Student: The target is a DoxX family protein from Gordonia: MSLLAGAGRALTGLPYIRMGYASASAPGPRVEMAAPLLDKVRAVVPLPVDDAVLVRASGGAMVVGGTMVASSLATRSGAALVAATLVPTTLAGHAFWKETDPAARTQMRTQFLKNTAMLGGLLVIAGST

The starting binder is: VELPHGLLVQAFAIQHERGRRATERELRRLERRLAEVDDGEEAAAIERAIRSTRKILPSSLFP

Backbone model:
């Protein structure tokens, strides 16, 4: 196992650990940001828990996946888990197409694009042999 | 691919934190300015800027 690849996995996983922990422990505005998406999901499947519980759980999954990547113990599965949390996070938090305020829309669009780049890299890692 | 991707994620996380701090500073500046103005039209313009800035702040959370 290359030292450079191990450094890459640590650099990839650590920010998700930090941010997943923040979402799990003190979700703050994330709960309100997630509500429109979660309401749409509830139209199709039952989600019998509060929005706050779901946001915290997503944060916990991000911590677990980030740790799996950073530790090199289960890198492919960890990348897939982080990717799975990143998709709803991006749709909930950075839905720039719904935002009418130009400054907020620009910020959301920038973050959406950054998240799609991060998702692409996670998928490459998850699909590696 | 792990190293270039890891470096990209780190760069985004750092840029996010810097942007969040800048947005918080701008919000405080606007709030101080609002407390100083007497003109109702100017106060309303500042209040609109505050609302816009507050909308940016949640989306500055990484990821």

Tutor: Every structure and binding effect discussed here is computed, not measured.

Student: What does F12I/F62M do to the binder?

Tutor: It ranks worse. F12 rests against the target's K114 and M118, and F62 against its P15, M19 and M118. The mutant cannot be placed reliably, so losing those broad aromatic surfaces is only a plausible cause. The starting design remains the baseline.

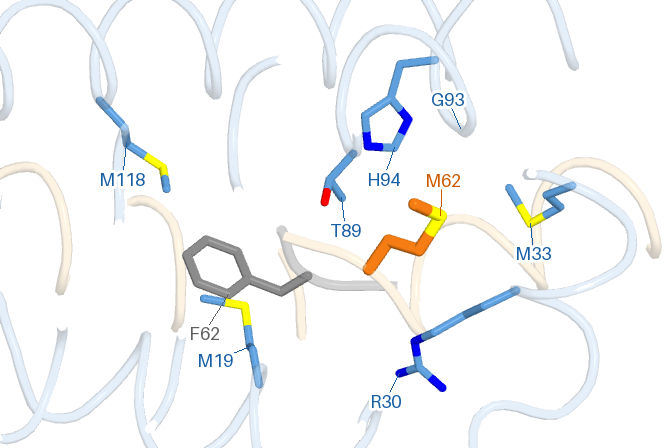
F62M near target M19, M33 and M118, with the old side chain gray, the new one orange and target residues blue. These views use one predicted model apiece and draw its polar contacts as dashes; the description keeps to bonds found in a majority of the models.

Student: And L3D/S59A?

Tutor: It ranks far worse, with no dependable binding arrangement. Aspartate puts a charge where L3 meets the target's L4 and G8, a poor match for nonpolar surface. S59 only grazes the target around G93 and H94, but alanine removes its capacity to hydrogen bond.

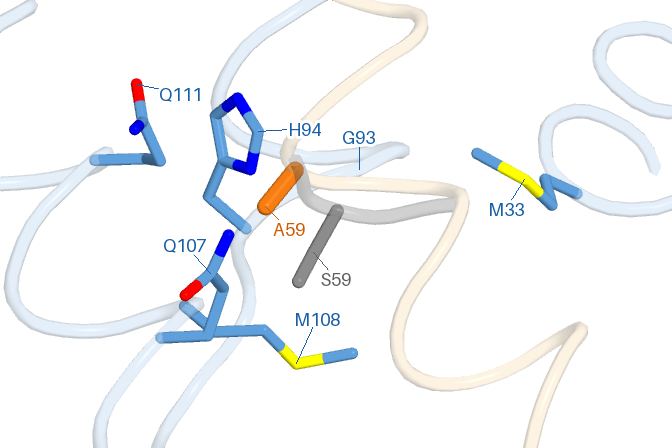
S59A near target G93, H94 and Q107.

Student: What about V9T/P58L?

Tutor: This is predicted to improve binding greatly and becomes the baseline. T9 keeps valine's contacts with target P15 and M118 and adds T12. L58 keeps target M33 and reaches P29, and leucine may suit the second helix better than proline. Binder S59 gains a hydrogen bond to the target's G93 backbone, while Q10 loses one to L11. Neither edit can take sole credit.

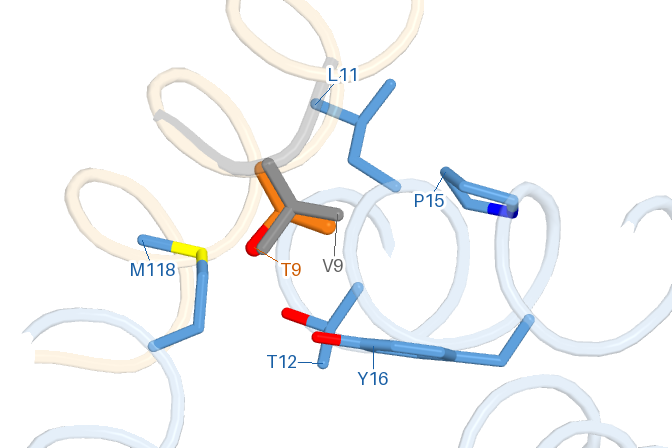
V9T near target T12, P15 and M118.

Student: How does L3F/F12Q/A13D fare?

Tutor: It is expected to hurt badly, and its position on the target is uncertain. F3 is still hydrophobic, but Q12 replaces the ring against target K114 and M118, and D13 puts a charge where alanine touches target P15. I suspect those polar substitutions.

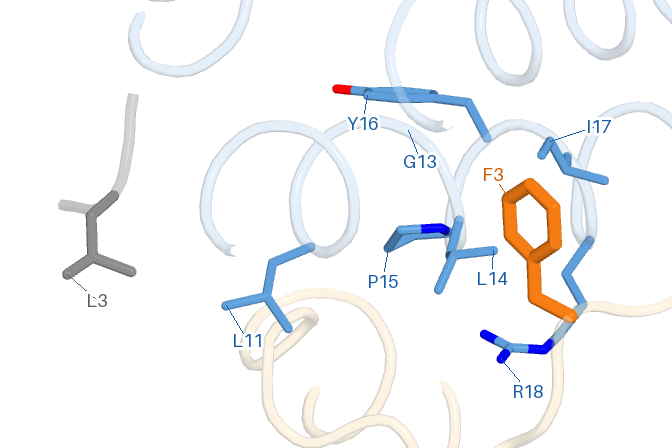
L3F near target L11, L14 and P15, with the mutant laid onto the baseline's pose.

Student: Then Q15R/L58A/F62P?

Tutor: It ranks far worse, without a trustworthy complex. Arginine could bring positive charge near target K114, and alanine shortens the side chain touching target P29 and M33. Proline removes the F62 ring, which in this baseline lies among target R30, M33, T89, A92 and G93. Any of these could matter.

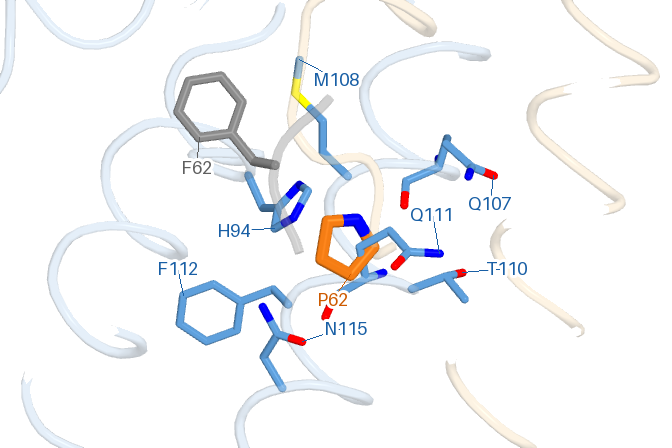
F62P near target H94, Q111 and N115, with the mutant laid onto the baseline's pose.

Student: What happens with H16F/K55H?

Tutor: A large loss of binding is predicted, with no clear placement. H16 only brushes target Q111, whereas K55 forms a salt bridge with target E99. Shorter, mostly neutral histidine probably cannot replace that, though F16 may contribute to the loss.

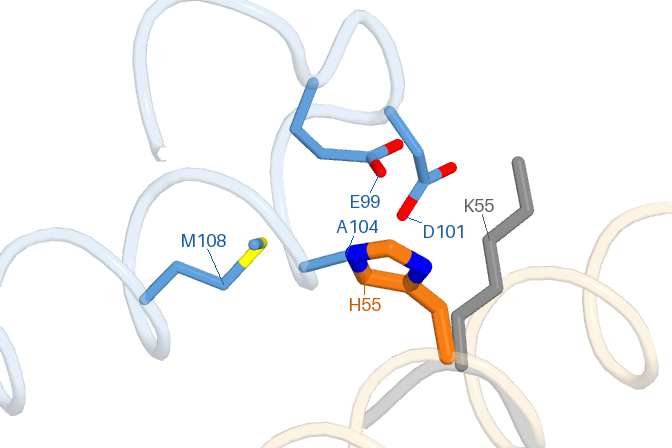
K55H near target E99, D101 and A104.

Student: And E2T/L58F/L61Y?

Tutor: That ranks worse. T2 loses glutamate's salt bridge to target R9 and its contact with A5. F58 still touches target P29 and M33, and Y61 retains leucine's contacts with target P29 and R30, so the missing charge pair is the likeliest explanation.

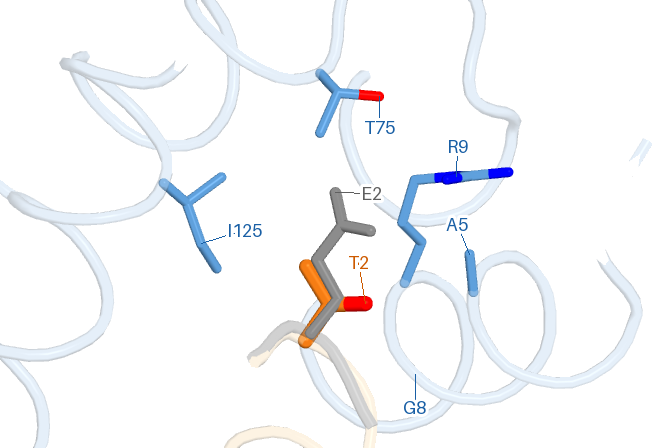
E2T near target A5, G8, R9 and I125.

Student: What of H5E/T9W?

Tutor: It is expected to hurt greatly, and the binder finds no convincing position. H5 lies against target T12, M118, G121 and I125, and T9 against T12, P15 and M118. A charge on this largely nonpolar surface, or a bulky ring in threonine's small space, could disrupt the first helix's fit.

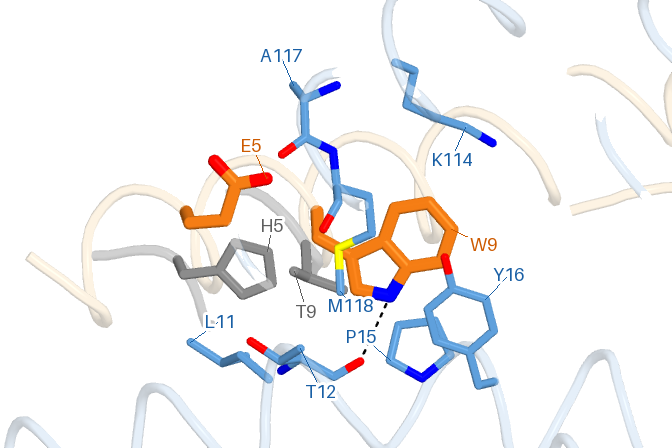
T9W and H5E near target T12, P15 and M118.

Student: How about F12L/I56L/P63S?

Tutor: It ranks far worse, leaving the new contacts uncertain. F12 loses its ring, and I56 changes shape against target A103, A104 and Q107. P63 touches target M19, M62 and T89 while hydrogen bonding through its backbone to H94 and N115. Flexible serine may hold that end less well.

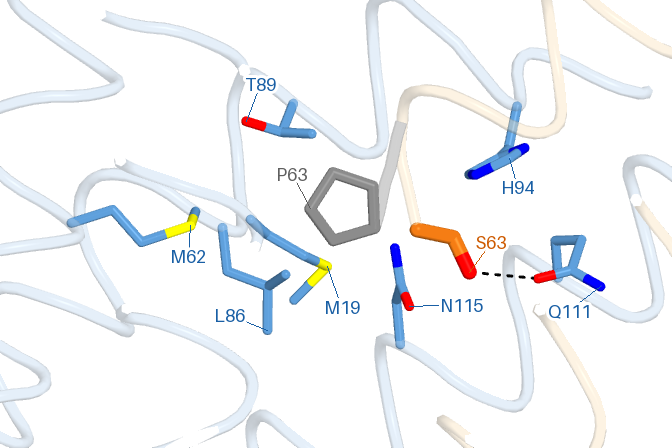
P63S near target M19, M62, T89 and H94.

Student: Where does L3Y/L58R land?

Tutor: About level with the baseline, which stays. Y3 keeps target L4 and G8 and adds A7, while R58 keeps target M33 but loses P29. The effects may offset each other, or both may be small. A ring at position 3 can evidently be accommodated.

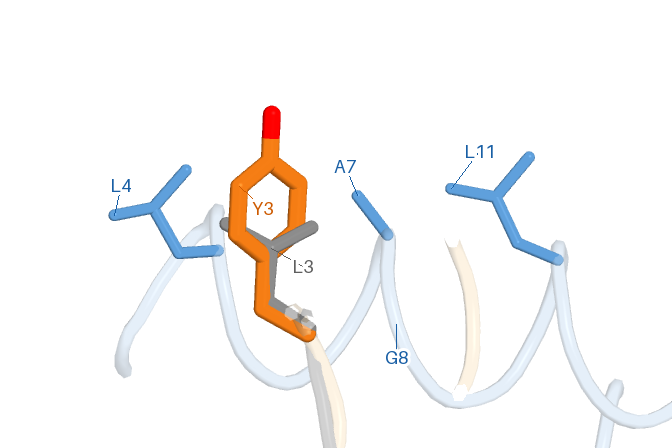
L3Y near target L4, A7 and G8.

Student: And L3V/S59R?

Tutor: It is predicted to impair binding. The shorter V3 keeps target L4 but loses G8. R59 hydrogen bonds to the target's A92 and G93 backbone and touches M33, but gives up serine's bond to H94. The new contacts apparently do not make up for the losses.

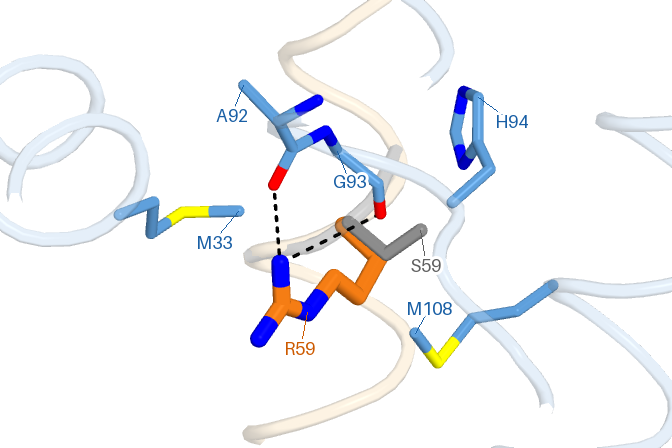
S59R near target M33, A92, G93 and H94.

Student: What does L7V/Q10M give?

Tutor: A mutant that ranks better and becomes the baseline. V7 mostly withdraws from target L11, but M10 touches both L11 and P15, where glutamine reached only L11. Binder T9 also gains target Y16. Methionine probably suits this greasy patch better, although the edits are not tested apart.

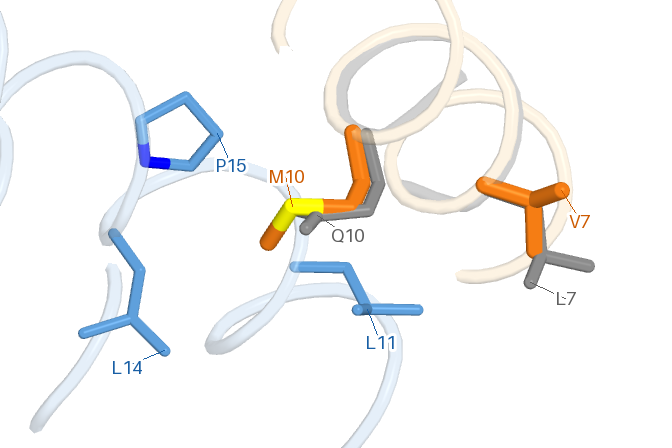
Q10M and L7V near target L11, L14 and P15.

Student: Then G6F/L58K?

Tutor: It ranks far worse, despite new contacts. F6 meets target G8, R9 and T12 but loses glycine's backbone hydrogen bond to T12. K58 trades target P29 for M33 and a salt bridge with E32. Binder L3 loses target A7 and G8, suggesting that the new ring pushes the first helix away.

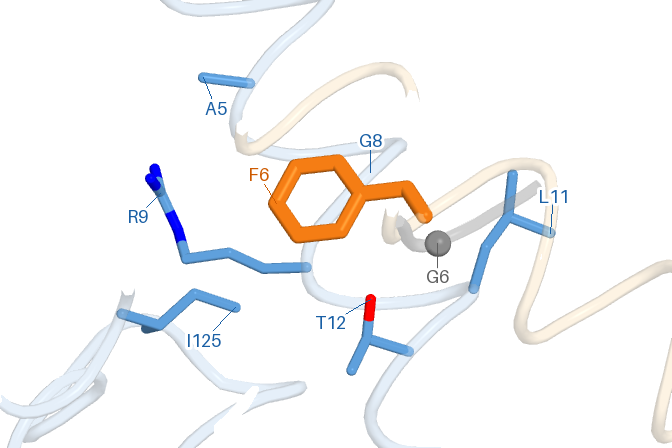
G6F near target G8, R9 and T12.

Student: What about G19D/A44E?

Tutor: The ranking is essentially unchanged, so the baseline stays. Neither position makes lasting contact with the target before or after, which probably explains why the added charges are tolerated.

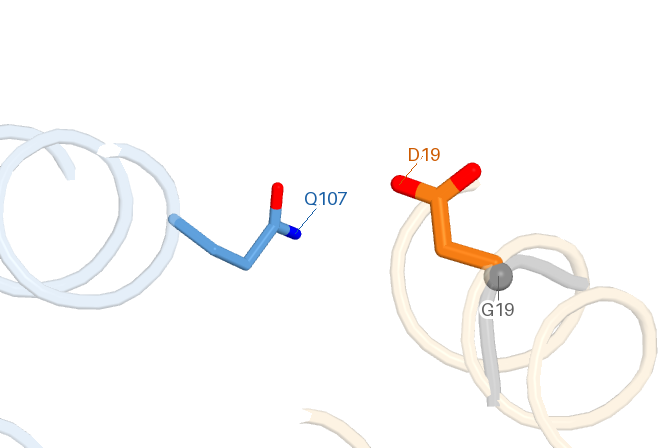
G19D with target Q107.

Student: And V1G/R18L/L58F?

Tutor: This is expected to help, and it becomes the baseline. F58 touches target P29 and M33, where leucine in the preceding baseline reaches only P29. G1 gives up target V124, and binder position 18 stays off the interface. Binder E17 gains a salt bridge with the target's own R18, while G6 loses its bond to target T12. The ring may contribute, but L58F also appears in a mutant that ranks worse, so its effect is unresolved.

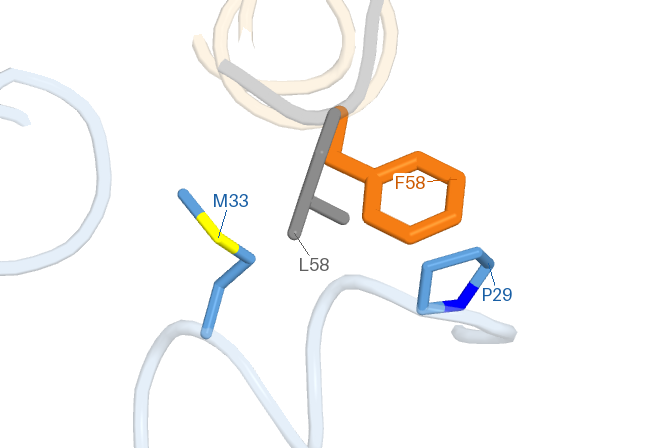
L58F near target P29 and M33.

Student: How does H16R/F62P do?

Tutor: It ranks worse. R16 gains hydrogen bonds to target Q111 and N115, but P62 merely skims target R30, abandoning phenylalanine's contacts with M33, T89, A92 and G93. Binder S59 also loses its bonds to target G93 and H94. The emptied site probably outweighs the gains.

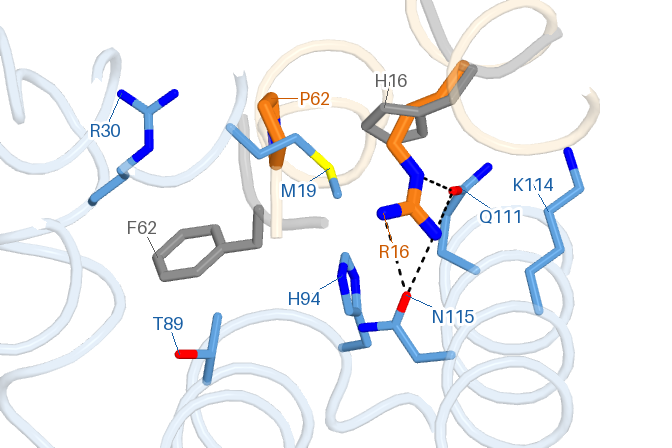
F62P and H16R near target R30, T89, Q111 and N115.

Student: And E2K/G6A/Q15R?

Tutor: Binding is predicted to weaken, so the baseline stays. K2 touches target I125 but loses the salt bridge to R9, and R15 loses glutamine's hydrogen bond to target K114. Both put positive charge where the target is already positive, which may outweigh A6's added contact with target G8 and L11.

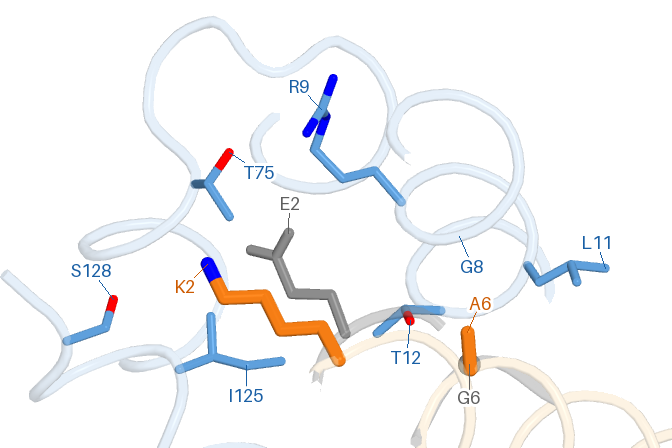
E2K and G6A near target G8, R9, L11 and I125.

Student: Which design comes out best overall?

Tutor: The one carrying V1G/L7V/V9T/Q10M/R18L/P58F. It ranks far better than the start and has a confidently predicted interface: GELPHGVLTMAFAIQHELGRRATERELRRLERRLAEVDDGEEAAAIERAIRSTRKILFSSLFP

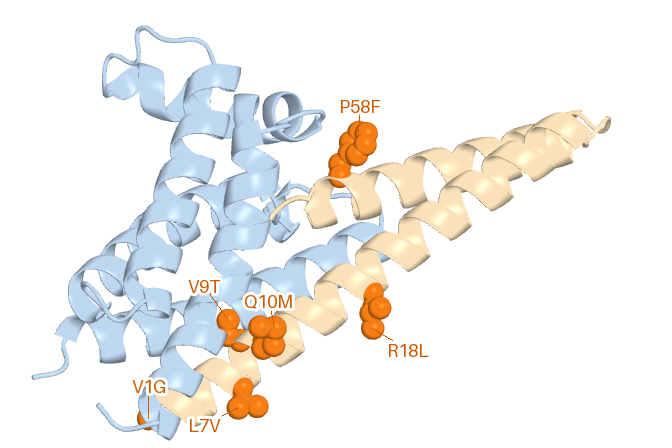
The final complex, target pale blue and binder pale orange, with side chains that differ from the start as orange spheres.

Student: So what does this target want from a binder?

Tutor: The predictions favor a first helix fitted closely to a mostly nonpolar surface. That means leucine or perhaps tyrosine at 3 against target L4 and G8, glycine at 6, compact T9 and hydrophobic M10 around target P15, and H5 and F12 against target M118.

In the second helix and tail, they favor I56 against target A103 and A104, leucine or phenylalanine at 58 beside target P29 and M33, and F62 and P63 near target T89. The favored polar partners are binder E2 with target R9, Q15 with K114, E17 with R18, K55 with E99, and S59 with G93 and H94.

They disfavor bulk at 6 and 9, acidic residues at 3, 5 and 13, positive charge at 2 and 15, and losing the rings at 12 and 62. Since every mutant combines edits, each of these preferences is an inference.